# A nanobody against a PqqD family chaperone, swap by swap

The starting design was a nanobody (VHH) modelled against the HPr-rel-A system PqqD family peptide chaperone from Sphingomonadales.

Target sequence: MNGQSDRVAAAGEPVWHGPGAGRLRLEPLDTLTIAYDRTSGQTHLLAPPLPELLDLLAAGPATGAALVARMAEQFDLGDQDVPSLVAERLAELTAMGLVERR

Starting design: EVQLLESGGGEVQPGGSLRLSCAASGFTLSLYFMSWYRQAPGKQREWVSTISADGSTYYAESVKGRFTISRDNAKNTLYLQMSSLRAEDTAVYYCAKGRSPGFRPKNEEAYQYWGQGTLVTVKP

The two are predicted to dock like this:
């Protein structure tokens, strides 16, 4: 698990990238996170686990499988279907322009 | 700008009591999972207790019934009341702020900020 971010991705397996350093200003607001995007000037309200995924991607690009593994390692997620949760939340971040796959 | 400052450590006889404090600044303590950890010399840091935003409390089996985690939201301060202290409780005690307001931490990577620690010594 801890070496997942250092591995070369398999052919065809998407690698997700977060925003570059310094692009987002993140501020907590109760259980949400305010994200100001300095590039677009837009402000987003992010519910968990969107801020958690952005934090993981700030440490470097990762496959969806690596993100799933890191989320489940760090947090008690209960009975959630973590792979589906991560996939859906990455789609939300993509729609906001905050992550991309390469 | 975030600070966690532990205090209240000291020397105590077996069976004694201490109250540790962790004064927080730069964030609202009651919105996050807050935990106490401890590290005895030569050992890995281990989880002691957690309080969630809704006030639920959790304890390691080794301290259950002897330690009580609490907070004072007006003072933005976390507490650990320790009683029936034993030699094996000797350690540096740390408070820690959970990274996520929404998910309970499972390991040290799930914590964003740590205090500098306060030493508790229970005499043999």
């Amino acid at each position: 698990m801890n070496g997942q971010s250092d591995r070369v991705a398999a052919a065809g397996e998407p690698v997700w990238h977060g925003p570059g350093a310094g692009r987002l200003r993140l501020e907590p607001l109760d259980t949400l996170t305010i994200a100001y995007d300095r590039t677009s000037g837009q402000t987003h309200l992010l519910a968990p686990p969107l801020p958690e995924l952005l934090d993981l991607l700030a440490a470097g690009p990762a496959t969806g499988a690596a993100l799933v593994a890191r989320m489940a390692e760090q947090f008690d997620l209960g009975d959630q279907d973590v792979p589906s949760l991560v996939a859906e939340r990455l789609a939300e971040l993509t729609a906001m322009g905050l992550v991309e796959r390469r | 700008e975030v600070q966690l400052l532990e205090s209240g450590g000291g020397e105590v006889q077996p069976g004694g009591s201490l109250r540790l404090s962790c004064a927080a600044s730069g964030f609202t303590l009651s919105l996050y999972f807050m935990s106490w950890y401890r590290q005895a010399p030569g050992k890995q840091r281990e989880w002691v207790s957690t309080i969630s935003a809704d006030g639920s409390t959790y304890y390691a089996e080794s301290v259950k019934g002897r330690f009580t985690i609490s907070r004072d939201n007006a003072k933005n301060t976390l507490y650990l009341q320790m009683s029936s202290l034993r030699a094996e409780d000797t350690a540096v005690y740390y408070c820690a702020k959970g990274r996520s307001p929404g998910f309970r931490p499972k390991n040290e990577e799930a914590y964003q900020y740590w205090g500098q620690g306060t030493l508790v010594t229970v005499k043999p």

All structures and outcomes here were computed, not measured. Residues are numbered sequentially along each chain, not by an antibody scheme.

The nanobody met the target mainly through its third binding loop, CDR3. Its Phe103 lay among the target's Pro48, Pro49, Glu52, Phe75 and Leu77, and its Ser100 hydrogen-bonded to target Glu52. Binder residues Arg104, Lys106, Glu109 and Ala110 lay where a target helix runs into the loop carrying Phe75 and Asp76. In CDR1, Leu31 and Tyr32 rested on the target's Asp30 and Pro28, respectively.

Each mutant was made from the working design, the best one up to that point, and its swaps were kept only if it did better.

## CDR3 around the target's Glu52 and Phe75

The mutant Arg99→Tyr was predicted to bind more weakly. The arginine had only grazed target Asp55, whereas the tyrosine hydrogen-bonded to it and lay against both it and Glu52. The binder's Val2 and Phe27 also reached target Pro28. A positive charge may have suited this acidic helix better than a neutral ring, despite the added contacts.

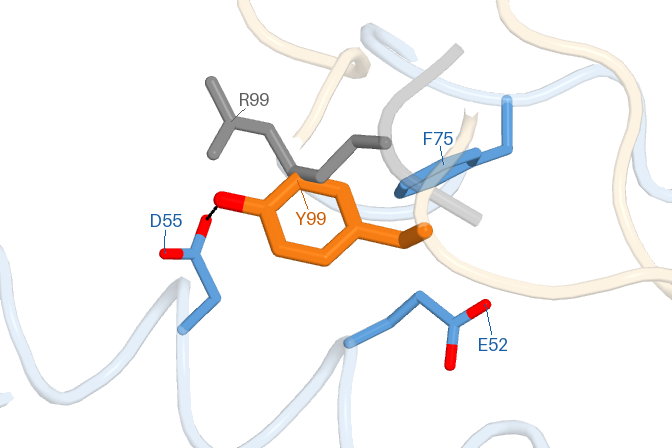
Arg99→Tyr, with the old side chain in gray, the new one in orange, and the target's Glu52, Asp55 and Phe75 in blue. Each close-up shows one of several predicted models, with close polar atoms joined by dashes; the text follows the consensus of the predictions, so the two can differ.

With Phe103→Ala, predicted affinity fell sharply, and the nanobody could not be placed reliably on the target. A methyl group probably could not fill the largely hydrophobic space that the ring had occupied among the target's prolines, Phe75 and Leu77.

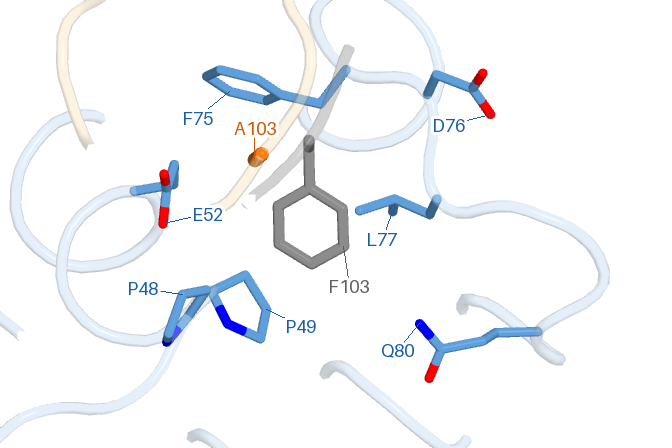
Phe103→Ala among the target's Pro48, Pro49, Glu52, Phe75 and Leu77.

Glu109→Asn left the modelled interface about as good as before. Asparagine still leaned on target Gln74 but gave up the hydrogen bond to it and a salt bridge to Arg70, while removing a like charge near Glu73. Elsewhere, binder Arg99 paired with target Asp55, binder Leu31 reached target Thr31, and binder Phe103 left target Pro48. These gains and losses may have cancelled.

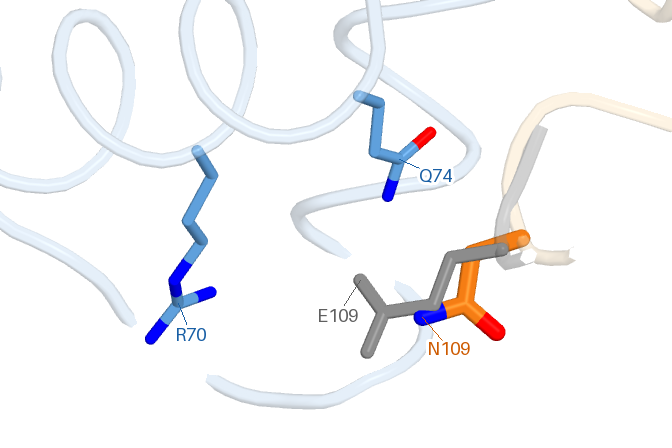
Glu109→Asn beside the target's Arg70 and Gln74.

Ser100→Thr + Arg104→Pro underperformed in silico and gave no dependable complex. The serine had fitted against target Glu52 and Phe75, and the arginine's backbone had hydrogen-bonded to that of target Asp76. Threonine adds a branch and proline restricts the backbone, but this mutant alone could not show which mattered.

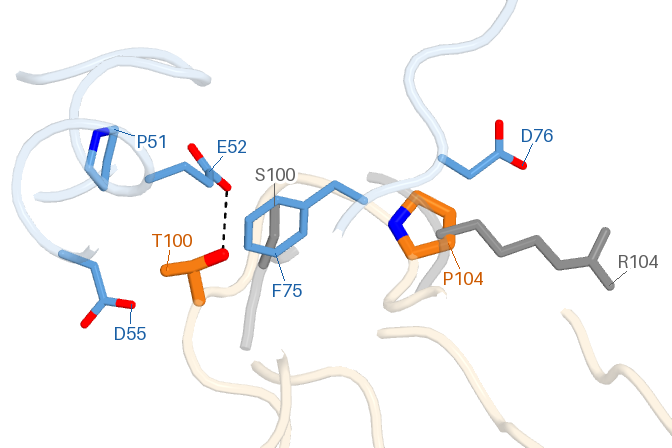
Ser100→Thr + Arg104→Pro with the target's Glu52, Phe75 and Asp76.

Predicted affinity held about level with Glu109→Leu. Like asparagine, leucine stayed against target Gln74 without the glutamate's salt bridge or hydrogen bond. Those polar links seemed to bring little net benefit, perhaps because target Glu73 repelled the same charge that Arg70 attracted.

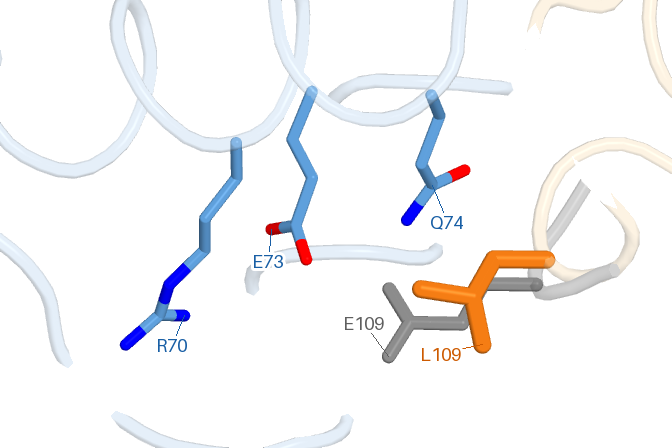
Glu109→Leu near the target's Arg70, Glu73 and Gln74.

Ser100→Tyr + Glu109→Asp was expected to hurt binding, and its placement was too uncertain to reveal new contacts. Since position 109 had tolerated other residues, the likelier cause was a bulky ring where the small serine had met target Glu52 and Phe75. Neither swap was tested alone, however.

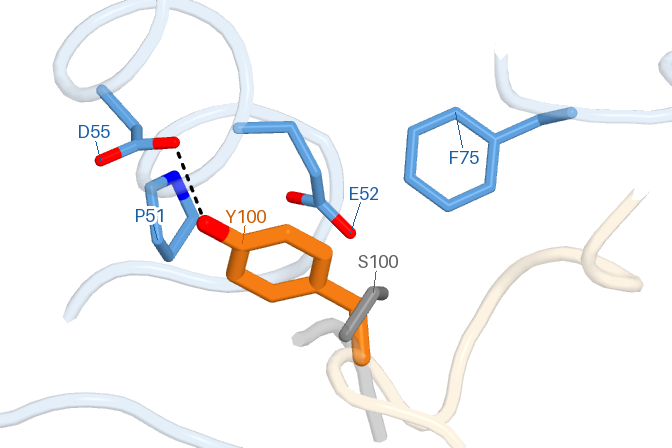
Ser100→Tyr with the target's Pro51, Glu52, Asp55 and Phe75.

Phe103→Trp performed much like the working design in silico. Tryptophan kept the target's Pro49, Phe75 and Leu77 as neighbours and traded Pro48 and Glu52 for Met71 and Leu85. This hydrophobic pocket apparently had room for a larger aromatic ring without rewarding it.

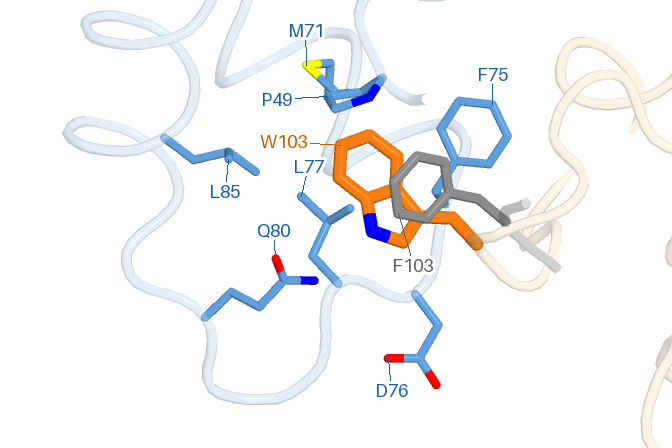
Phe103→Trp among the target's Pro49, Met71, Phe75, Leu77 and Leu85.

Lys106→Ala made little difference to predicted binding. Alanine lost the hydrogen bond to the backbone of target Ala72 and some packing, but still touched Phe75 and kept the main-chain bond to Gln74, which needs no long side chain. A new salt bridge between binder Arg104 and target Asp76 may have compensated.

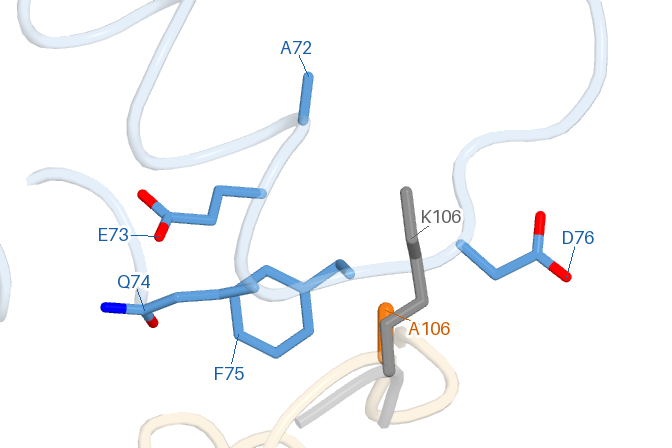
Lys106→Ala along the target stretch from Ala72 to Asp76.

The mutant Gly102→Glu was predicted to bind more tightly and became the working design. Glycine had scarcely reached target Pro48, while glutamate lay against it, taking over a contact from binder Phe103. Binder Arg99 also formed a salt bridge with target Asp55. That bridge had appeared with Glu109→Asn without a net gain, so the new side chain's own packing plausibly contributed.

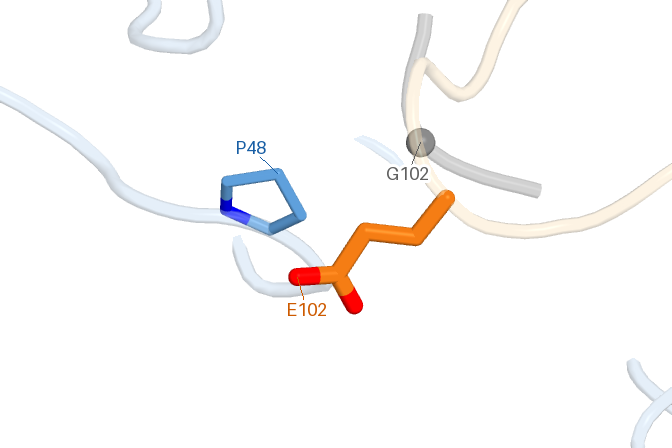
Gly102→Glu next to the target's Pro48.

With Asn107→Asp, the modelled interface deteriorated greatly. Asparagine had hydrogen-bonded to the backbone of target Glu73 and rested on Gln74, but aspartate only brushed Glu73. The binder's Ser100 and Glu102 lost their packing on target Phe75 and Pro48, and its Glu109 lost the hydrogen bond to target Gln74. New contacts with target Asp30 and Asp76 did not make up for this. Aspartate's side chain cannot donate a hydrogen bond, and its charge was probably unwelcome beside Glu73.

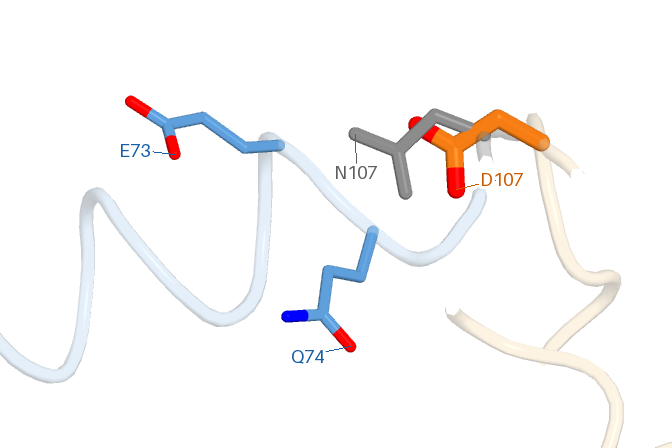
Asn107→Asp beside the target's Glu73 and Gln74.

## CDR1 and CDR3 along the target's loops

Leu31→Asn + Glu102→Asp was predicted to bind far more weakly, with no trustworthy bound arrangement. Binder Leu31 had covered target Asp30 and Thr31, and binder Glu102 had reached target Pro48. A more polar residue at the first position or a shorter one at the second could have spoiled that packing.

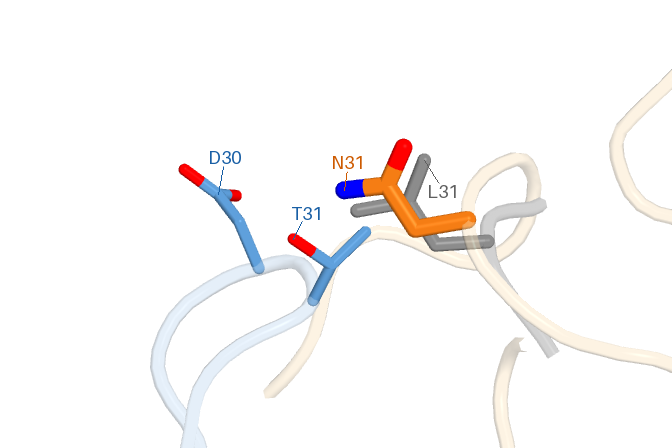
Leu31→Asn beside the target's Asp30 and Thr31.

Predicted affinity dropped steeply with Phe103→Asp + Ala110→Met, and no convincing complex emerged. The swaps replaced the ring among target Pro49, Met71, Phe75 and Leu77 with a charge, and added bulk where alanine had met target Gln74 and Phe75. Losing the ring was a likely cause, given Phe103→Ala, though methionine may also have crowded its site.

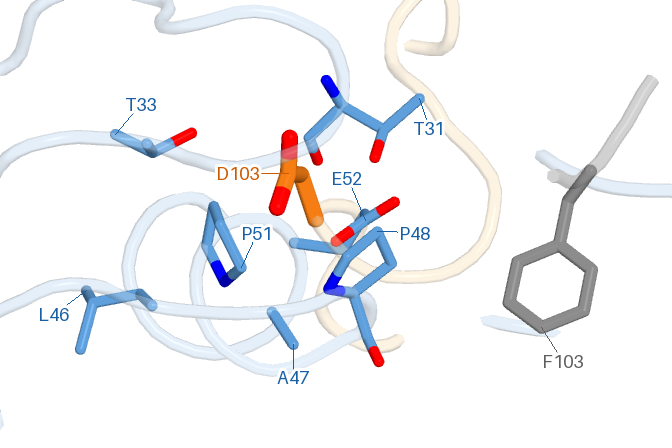
Phe103→Asp, laid onto the earlier design's pose, with the target's Thr31, Thr33, Pro48 and Glu52.

Leu31→His + Pro101→Leu underperformed badly in silico. Histidine kept target Asp30 but lost Thr31, while the new leucine kept target Thr31 but lost Pro48. Binder Arg104 gained a salt bridge to target Asp76. These modest changes did not readily explain so large a loss, and neither swap was isolated.

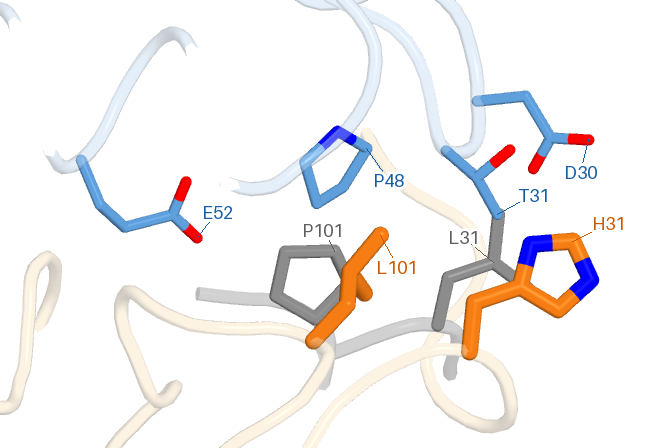
Leu31→His + Pro101→Leu with the target's Asp30, Thr31, Pro48 and Glu52.

Thr28→Lys + Tyr32→Ser was expected neither to help nor to hurt appreciably. Lysine formed a salt bridge with target Asp30, which threonine had hardly reached. Serine lost the tyrosine's hydrogen bond to that residue's backbone and found no lasting partner, so one swap may have offset the other.

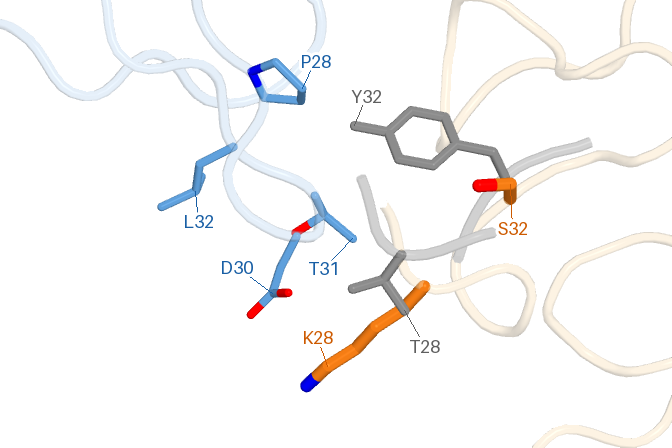
Thr28→Lys + Tyr32→Ser near the target's Pro28, Asp30, Thr31 and Leu32.

The modelled interface deteriorated with Pro101→Asn. Proline had rested on target Thr31 and Pro48, whereas asparagine hydrogen-bonded to the Thr31 backbone. Binder Tyr32 also lost its bond to target Asp30. The new polar link apparently did not repay these losses.

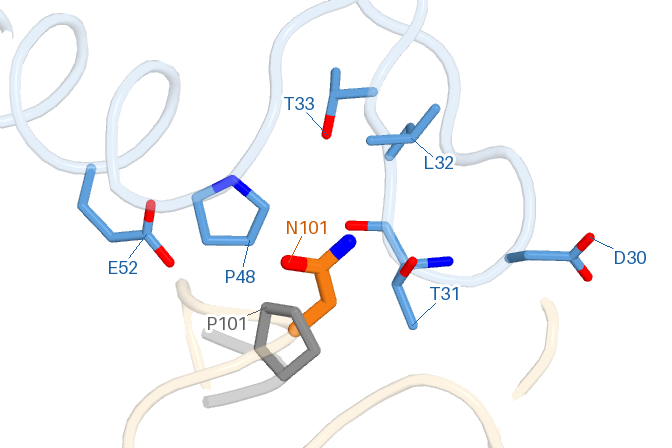
Pro101→Asn beside the target's Asp30, Thr31 and Pro48.

Arg104→Pro, now on its own, left predicted affinity essentially unchanged. The main-chain hydrogen bond with target Asp76 survived, presumably through the binder's carbonyl, and the proline ring settled against that residue. This pointed to Ser100→Thr as the likelier problem in the earlier pair, although the working design had since changed.

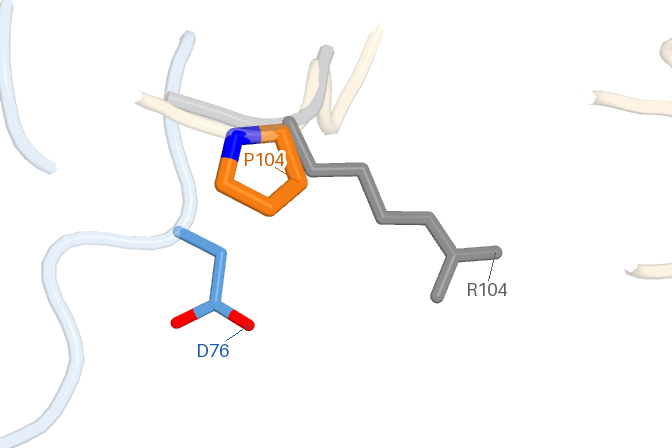
Arg104→Pro next to the target's Asp76.

Pro101→Lys + Phe103→Tyr outperformed the working design in silico and replaced it. Lysine left target Pro48 but stayed on Thr31 and hydrogen-bonded to the backbones of Asp30 and Leu32. Tyrosine kept target Pro49, Phe75 and Leu77, exchanging Met71 and Gln80 for Pro48 and Glu52. The binder's Tyr32 and Asn107 lost their bonds to the target backbone. Lysine's long reach and positive tip may suit the carbonyls around target Asp30, but the credit could not be divided between the swaps.

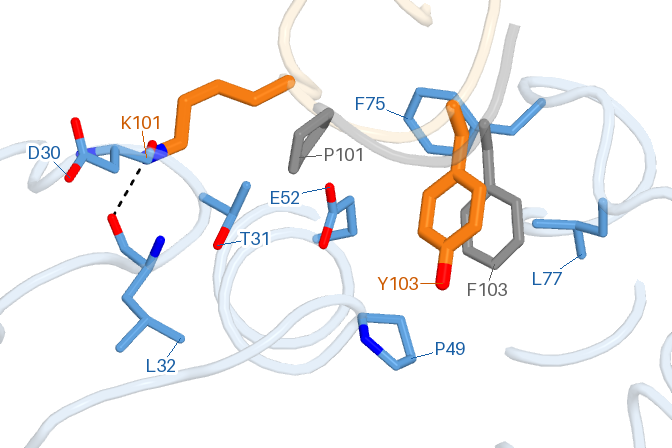
Pro101→Lys + Phe103→Tyr with the target's Asp30, Leu32, Pro49, Glu52 and Phe75.

Tyr103→Gly + Pro105→Asn was expected to hurt binding severely, and the nanobody's position became uncertain. Binder Pro105 had only skimmed target Gln74 and Phe75, so emptying the aromatic pocket was the more obvious explanation. Both swaps could also have loosened the loop.

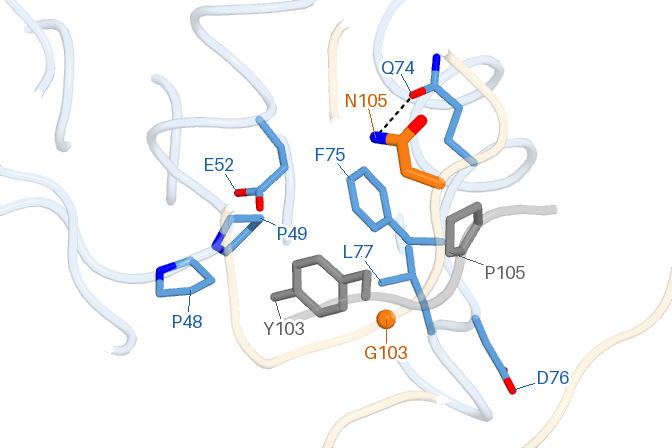
Tyr103→Gly + Pro105→Asn with the target's Pro48, Pro49, Gln74, Phe75 and Leu77.

## CDR2, away from the contact surface

Predicted affinity rose with Ala53→Gly, and the swap was kept. Neither residue touched the target consistently, so the contacts did not explain the gain.

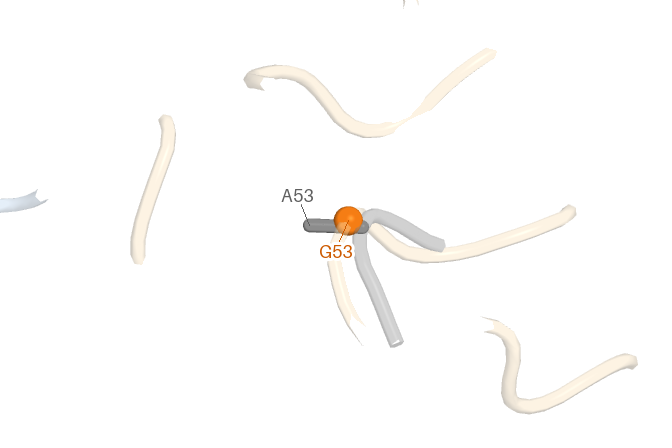
Ala53→Gly, with no target residue near enough to be drawn.

## The whole interface

The best design carried Ala53→Gly + Pro101→Lys + Gly102→Glu + Phe103→Tyr. It was predicted to bind far more tightly than the starting design, and its interface was modelled with confidence.

Final design: EVQLLESGGGEVQPGGSLRLSCAASGFTLSLYFMSWYRQAPGKQREWVSTISGDGSTYYAESVKGRFTISRDNAKNTLYLQMSSLRAEDTAVYYCAKGRSKEYRPKNEEAYQYWGQGTLVTVKP

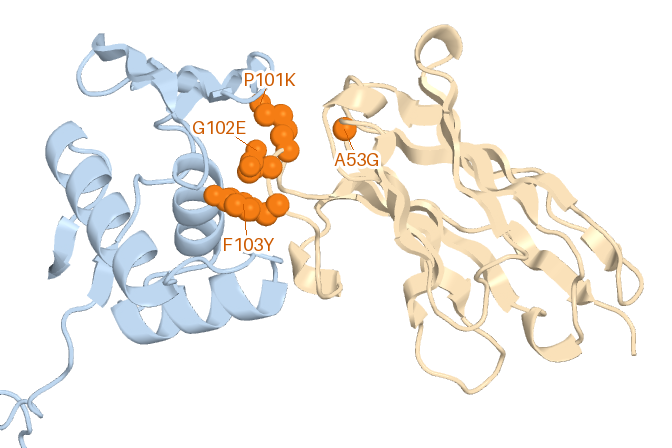
The final complex, with the target in pale blue, the binder in pale orange and the changed side chains as orange spheres.

Above all, the predictions favored an aromatic ring at binder position 103, against the target's Pro49, Phe75 and Leu77. Phenylalanine, tryptophan and tyrosine all fitted, while every mutant without a ring there fared far worse. Nearby, they favored the binder's Arg99 opposite target Asp55, its small Ser100 at target Glu52, and its Glu102 on target Pro48. Binder Lys101, reaching the backbone around target Asp30, was favored in company with Tyr103, and Gly53 for reasons that remained unclear.

Binder positions 104 and 106 kept their main-chain hydrogen bonds with other side chains, and 109 accepted neutral replacements. The models argued against a negative charge at 107, a tyrosine at 99 and an asparagine at 101. Less certainly, because those swaps came in pairs, they also discouraged enlarging Ser100, shortening Glu102 or making Leu31 polar.